The starting design is a 125-residue nanobody directed at a bacterial hydrogenase maturation protease of family A31.

Target: MKTAIMGFGNPVRSDDAVGIYVIEELRKKLPETEDISIFDMGTAAFEVLFGLKGHDRIILVDAVLNSNEPVGTLFKVPAEEVMKAPQDDPMVFLHGMKWDQALSYTKKIMQDEYPEDIQVYLVAIENTKLEVDLSDEVKDAGDKIVQHILEDLKLPIPS

Starting binder: DVQLVESGGGLVQPGGSLRLSCAASGRTFSKRVMGWFRQAPGKAREFVVAIYRGVIIEDAVSLEGRFTISRDNAKNTVYLQINSLRPEDTAVYYCASMEPGGGLTRSALEKYGYWGQGTLVTVSS

Folding the sequences together gives this model.
């Protein structure tokens, strides 16, 4: 099984960097393998196609504004469920995110090659100021995402 | 209206596991936010985890990933798998639900209008 893990965010915009933080932590904890690809997407959602192509399982990590949940709240989102949700759904804050638009476009291009197993992890944030540090709540959520991903991959954690 | 009935509680040793079930009656189960809360003796009722349409909502700093929610829409049932049980997990566990729709804070206890009677989990050495 080939897995792509893609982190989104801006590393100099405080809590908006949580996706990048997770990717960096995963690179420290995972050995290099042919079965796991880790992508730093930054703010460039258009490159999602590279991460999807040739992979069976996709994991996206990003921050989310306006969720109505406390900062640091973790959302585990099956991407297909959100992409098909009605516009009047209480989860409307998930529509219009860069990954949602990128996946919709990529699905039209890839057709039968489009992977169905796409899991999104989102962290509720409020602070996007020009700063390099995560708040404690968001860093803790990022660490929890790392643990979830390592458990899902069923790989021993390198010491 | 919806009725919620929890089951699966009991006495377990530390390190053990339990799977709690919440059977829901009534229409619109698949469109409802379903949540688990717990109340330890002498403490306030606290949020554990919630699920909506397959989206899972967790508090980042509590529970250390030992609590896993799932739902089976065909059976109108929500599950809570609790692993690596500790004495501090001793509590009455409640299943709760919101009305369909609305942009509500799903971790906030006061937003849930429907509650089960609770199922007791006791973790003792």
């Amino acid at each position: 099984m080939k897995t792509a893990i893609m982190g989104f965010g801006n590393p100099v915009r405080s809590d908006d960097a949580v996706g990048i933080y997770v990717i960096e932590e995963l690179r420290k904890k995972l050995p290099e393998t042919e079965d796991i690809s880790i992508f730093d997407m930054g703010t460039a959602a258009f490159e999602v196609l590279f991460g999807l192509k040739g992979h069976d399982r996709i994991i996206l990590v990003d921050a989310v504004l306006n969720s109505n949940e406390p900062v640091g709240t973790l959302f585990k989102v099956p991407a297909e469920e959100v992409m098909k949700a009605p516009q009047d759904d209480p989860m409307v804050f998930l529509h219009g995110m860069k990954w949602d638009q990128a996946l919709s476009y990529t699905k039209k291009i890839m057709q039968d090659e489009y992977p169905e197993d796409i899991q999104v992890y989102l962290v509720a944030i409020e602070n996007t100021k020009l700063e390099v540090d995560l708040s404690d709540e968001v860093k803790d959520a990022g660490d929890k995402i790392v643990q979830h991903i390592l458990e899902d991959l069923k790989l021993p954690i390198p010491s | 209206d919806v009725q919620l009935v929890e089951s699966g509680g009991g006495l377990v040793q530390p390190g053990g596991s339990l799977r709690l079930s919440c059977a829901a009656s009534g229409r619109t189960f698949s469109k409802r936010v379903m949540g688990w809360f717990r109340q330890a003796p002498g403490k306030a009722r606290e949020f554990v985890v919630a699920i909506y349409r397959g989206v899972i909502i967790e508090d980042a700093v509590s529970l250390e990933g030992r609590f896993t929610i799932s739902r089976d829409n065909a059976k109108n049932t929500v599950y809570l798998q609790i692993n690596s049980l500790r004495p501090e997990d001793t509590a009455v566990y409640y299943c709760a639900s919101m009305e369909p729709g609305g942009g509500l804070t799903r971790s906030a206890l006061e937003k849930y209008g429907y509650w089960g009677q609770g199922t007791l989990v006791t973790v003792s050495s």

Residues are numbered sequentially along each chain, not by an antibody scheme. All structures are computed, and the effect of each swap is inferred from a model's assessment of the interface rather than measured.

The binder's CDR2 runs alongside a target strand, with Ile56 and Glu58 pairing backbone to backbone with target Lys76 and Leu74. Binder Val55 and Ile57 rest on a hydrophobic patch formed by target Phe75, Val77 and Met91, while binder Tyr52 and Arg53 engage Asp89 in a target loop. Binder Glu58 also reaches Lys144 and His148 on a target helix. In CDR3, Thr105, Arg106 and Ser107 hydrogen-bond to the target loop carrying Asn68 and Glu69.

## Candidate 1: Thr105→Asp

Thr105→Asp is predicted to weaken binding greatly. The CDR3 threonine hydrogen-bonds to the backbone of target Asn68, whereas the aspartate variant cannot be placed reliably. Aspartate lacks a hydroxyl donor and would bring negative charge near target Glu69, either of which could be responsible. The starting design remains the reference, meaning the best design so far.

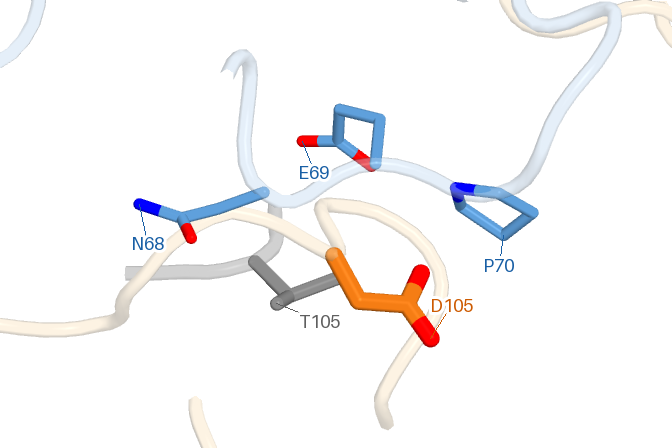
Thr105→Asp laid onto the earlier pose, with the old side chain gray, the new one orange, and target Asn68, Glu69 and Pro70 blue. Only one of the repeated predictions is pictured each time, with dashes for its possible hydrogen bonds; the text goes by what most predictions agree on, which may be fewer bonds.

## Candidate 2: Arg106→Ile

With Arg106→Ile, the design is expected to be a stronger binder and becomes the reference. This CDR3 position gives up a hydrogen bond to the backbone of target Pro90, but keeps its own backbone bond to Glu69 and its contact with Met91. A compact hydrophobic side chain may suit that methionine better than a long, charged one.

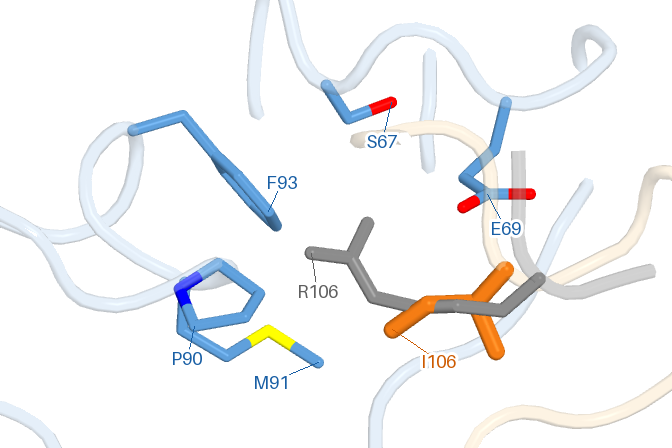
Arg106→Ile with target Ser67, Glu69, Pro90, Met91 and Phe93.

## Candidate 3: Thr105→Ser

Thr105→Ser is computed to be neutral and is not kept. Serine preserves the bond to the target Asn68 backbone, suggesting that the hydroxyl matters more than threonine's methyl group. A salt bridge that the reference makes between binder Glu58 and target Lys76 disappears at no evident cost.

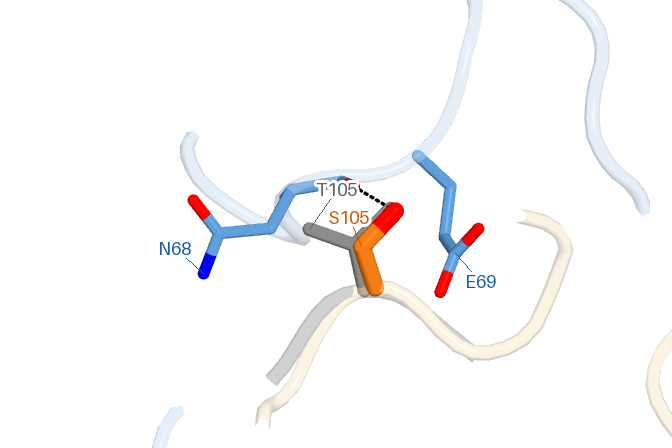
Thr105→Ser beside target Asn68 and Glu69.

## Candidate 4: Tyr52→Arg

Tyr52→Arg makes the design far less likely to bind, by the model, and is discarded. The CDR2 tyrosine hydrogen-bonds to target Asp89 and lies against Asp89, Pro90 and Met91. Arginine forms a salt bridge with Asp89 and still touches the other two, while the Glu58 bridge to target Lys76 is again absent. These contacts do not explain so large a drop, though the aromatic ring may fit this loop better.

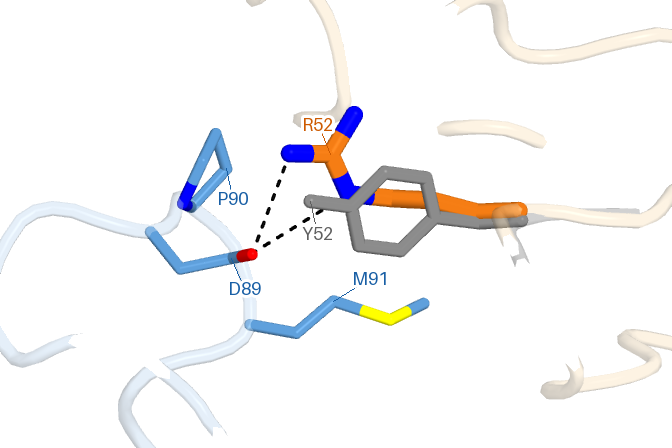
Tyr52→Arg with target Asp89, Pro90 and Met91.

## Candidate 5: Pro100→Ala

Pro100→Ala is predicted to strengthen binding and is carried forward. The CDR3 proline has no consistent contact with the target, but alanine settles against target Pro90. Removing proline's backbone constraint may let the loop adjust. The gain comes despite loss of the bridge from binder Glu58 to target Lys76.

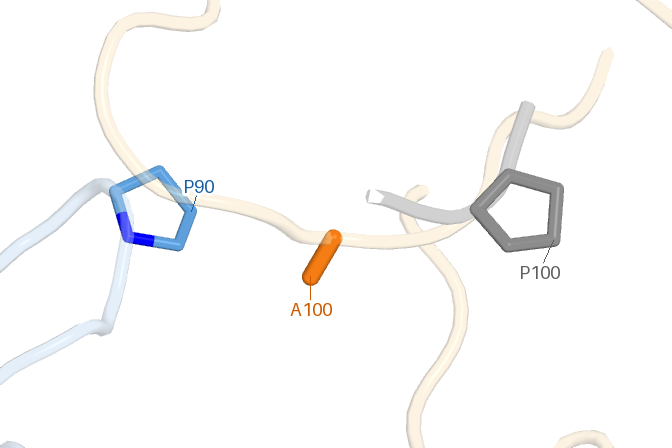
Pro100→Ala near target Pro90, with the old binder laid onto the new pose.

## Candidate 6: Asp59→Gly

Asp59→Gly leaves predicted binding about the same, so the reference stands. The CDR2 backbone bond to target Lys144 is lost, as is the contact of framework Ala60 with target Gly72. Both appear dispensable.

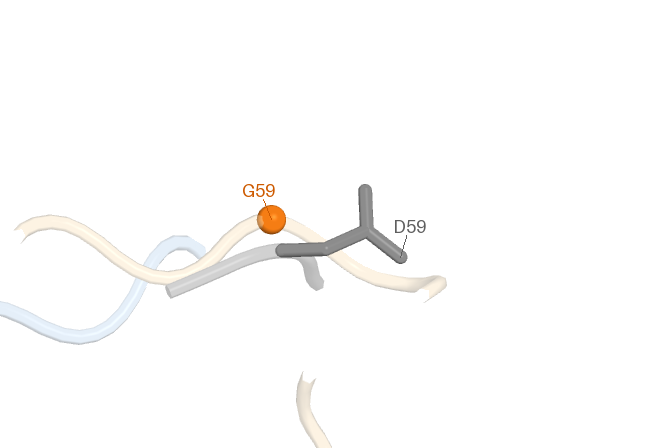
Asp59→Gly, with no target residue near enough to draw.

## Candidate 7: Val55→Gly

Val55→Gly is computed to be highly unfavorable and is dropped. The CDR2 valine covers target Val77 and Met91, and with glycine the model finds no dependable arrangement of the complex. Glycine probably leaves this hydrophobic patch unfilled and may loosen the neighboring strand pairing.

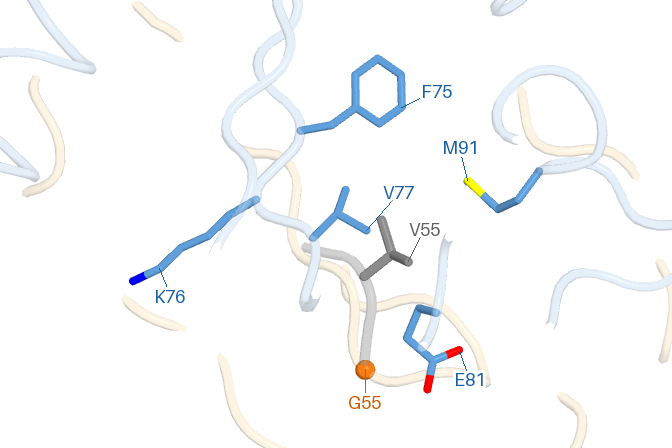
Val55→Gly laid onto the earlier pose, with target Phe75, Lys76, Val77, Glu81 and Met91.

## Candidate 8: Gly54→Arg

Gly54→Arg makes the design more likely to bind, by the model, and enters the reference. The CDR2 glycine only grazes target Lys76 and Pro78. Arginine lies across Pro78 and Glu81 and forms salt bridges with Glu80 and Glu81 on a target helix. This charge pairing plausibly outweighs the packing lost between binder Ile56 and target Lys76, and between binder Ile57 and target Met91.

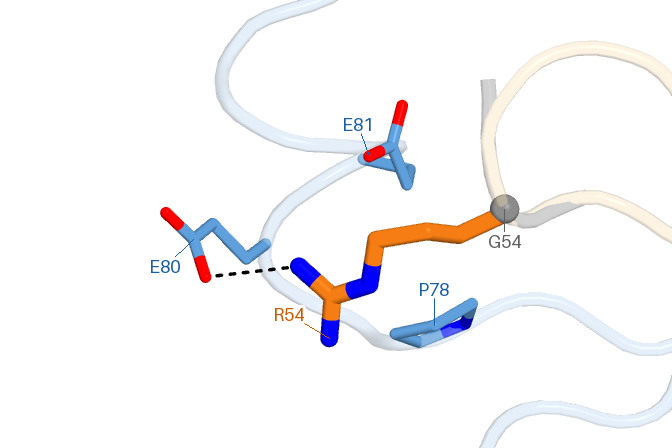
Gly54→Arg with target Pro78, Glu80 and Glu81.

## Candidate 9: Leu104→Ser

Leu104→Ser is expected to make little difference to binding and is not adopted. Both residues merely brush the target loop from Ser67 to Glu69, and serine also skims Pro90, so this CDR3 side chain seems peripheral. Binder Thr105 stops packing against target Glu69 without apparent penalty.

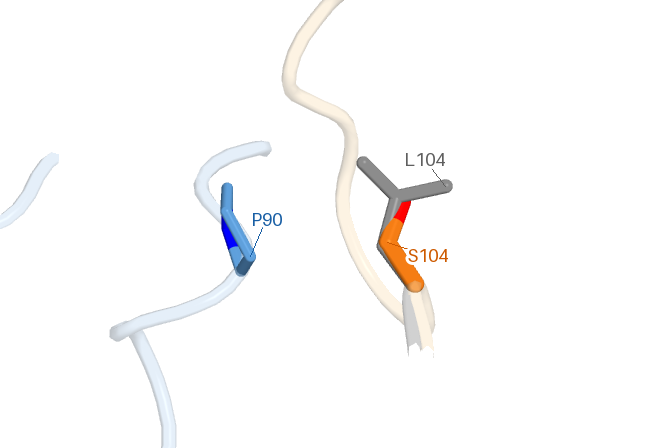
Leu104→Ser near target Pro90.

## Candidate 10: Tyr52→Ser

The Tyr52→Ser design is expected to be a weaker binder, and tyrosine stays. Serine loses the hydrogen bond to target Asp89 and nearly all contact with the loop from Asp89 to Met91, probably because it is too small to cover that surface. Gains elsewhere, including a salt bridge from binder Glu58 to target Lys144, do not compensate.

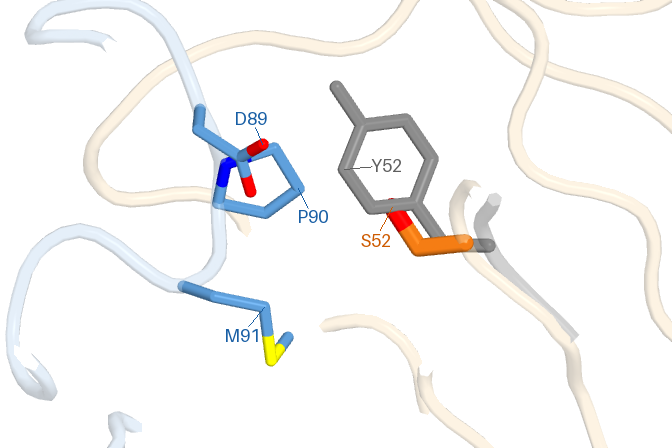
Tyr52→Ser with target Asp89, Pro90 and Met91.

## Candidate 11: Val55→Asn

Val55→Asn is predicted to weaken binding sharply and is rejected. Valine now contacts target Glu81 as well as Val77 and Met91, while the asparagine variant has no trustworthy pose. Since asparagine is close to valine in size, this result and that for glycine together suggest a need for nonpolar bulk.

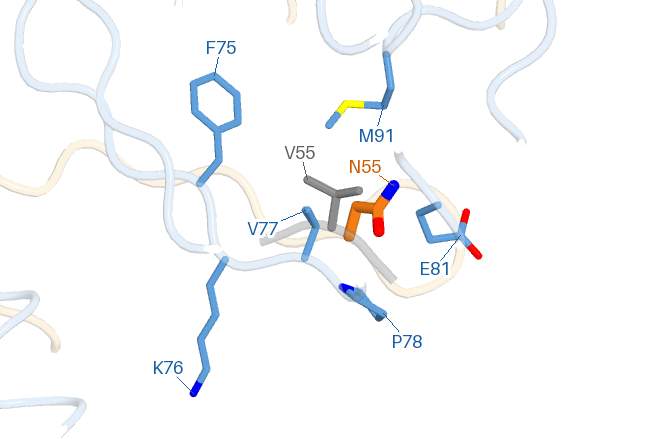
Val55→Asn among target Phe75, Lys76, Val77, Pro78, Glu81 and Met91.

## Candidate 12: Gly101→Ile

Gly101→Ile has essentially no computed effect, and the reference is unchanged. The CDR3 glycine sits at the fringe of target Asp88, Asp89 and Pro90. Despite its bulk, isoleucine makes only glancing contact with Pro90.

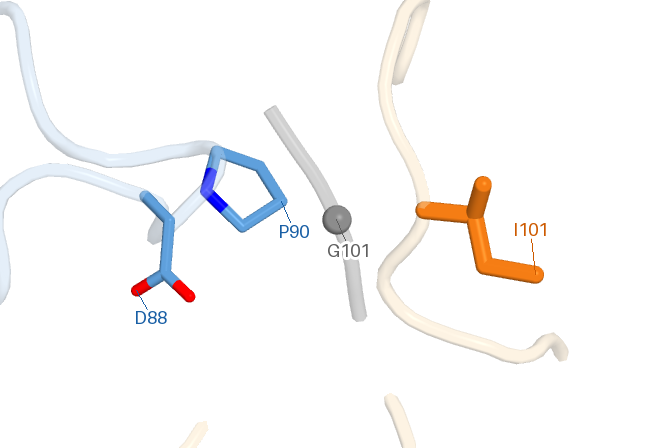
Gly101→Ile near target Asp88 and Pro90.

## Candidate 13: Tyr52→Phe + Gly101→Ile + Gly102→Arg

Tyr52→Phe + Gly101→Ile + Gly102→Arg is computed to be favorable, and all three swaps join the reference. Phenylalanine gives up the contacts with target Asp89 but keeps a ring against Pro90 and Met91. In CDR3, Arg102 reaches target Val92, while Ile101 remains marginal. Binder Gly103 gains a backbone bond to target Asn68, and Thr105 loses its packing against target Glu69. No single swap can be credited, although Gly101→Ile alone is neutral and the tyrosine hydroxyl is evidently not essential here.

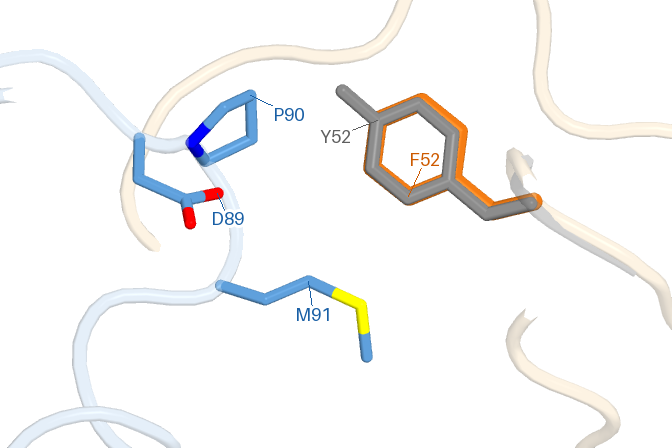
Tyr52→Phe with target Asp89, Pro90 and Met91.

## Candidate 14: Asp59→Asn + Gly103→Asp + Ser107→Asp

With Asp59→Asn + Gly103→Asp + Ser107→Asp, the design is much less likely to bind, by the model, and none of the swaps is kept. Asn59 retains the backbone bond to target Lys144. In CDR3, however, positions 103 and 105 lose their hydrogen bonds to target Asn68, and position 107 loses both of its bonds to Glu69. Extra packing by binder Val55, Ile57 and Ile106 does not make up for this. Repulsion between the new aspartates and target Glu69 is plausible, but the individual effects cannot be separated.

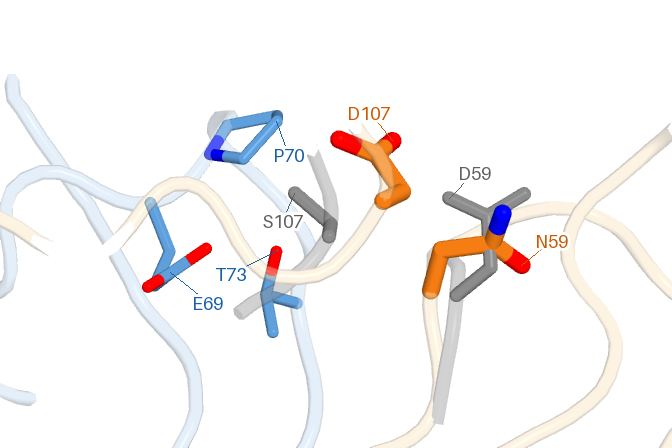
Asp59→Asn and Ser107→Asp with target Glu69, Pro70 and Thr73.

## Candidate 15: Ser107→Gly

Ser107→Gly is predicted to weaken binding and is set aside. Serine holds target Glu69 through both its backbone and its hydroxyl, whereas glycine scarcely reaches it. Binder Gly103 also loses its bond to target Asn68, although Ile57 regains contact with target Met91. The serine probably helps anchor this stretch of CDR3.

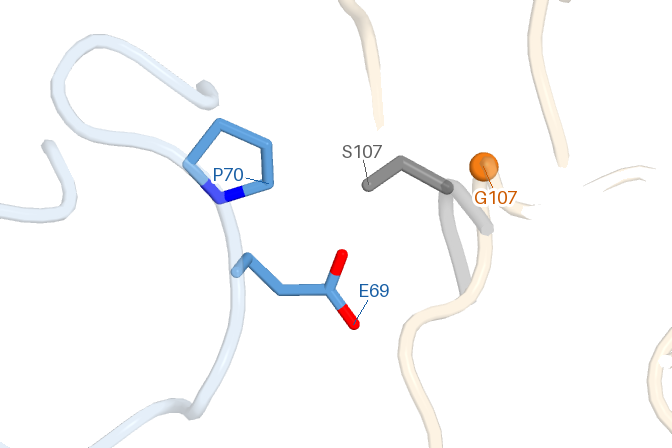
Ser107→Gly beside target Glu69 and Pro70.

## The final design and what the target favors

The best design is candidate 13, which is expected to be a much stronger binder than the start. It carries Tyr52→Phe + Gly54→Arg + Pro100→Ala + Gly101→Ile + Gly102→Arg + Arg106→Ile.

Final binder: DVQLVESGGGLVQPGGSLRLSCAASGRTFSKRVMGWFRQAPGKAREFVVAIFRRVIIEDAVSLEGRFTISRDNAKNTVYLQINSLRPEDTAVYYCASMEAIRGLTISALEKYGYWGQGTLVTVSS

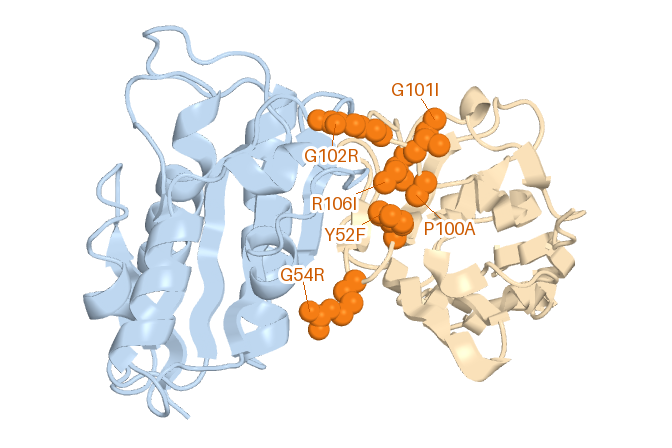
The final complex, with the target pale blue, the binder pale orange, and side chains that differ from the start as orange spheres.

The predictions favor a CDR2 that pairs with the target strand through binder positions 56 and 58. It is best served by a hydrophobic side chain such as valine at 55, facing target Val77 and Met91, and an aromatic ring at 52 over target Pro90 and Met91. Arginine at 54 complements the acidic helix at target Glu80 and Glu81. Binder Arg53 bridges to target Glu81 and Asp89, though no swap tests it.

In CDR3, the predictions favor small hydroxyl side chains at 105 and 107 to hold target Asn68 and Glu69, alanine over proline at 100, and isoleucine over arginine at 106. Arginine at 102 is supported only in combination, and binder positions 59, 101 and 104 tolerate the single swaps tried. By the model, the choices to avoid are glycine or asparagine at 55, arginine or serine at 52, glycine at 107, and acidic side chains facing the target's Glu69 loop.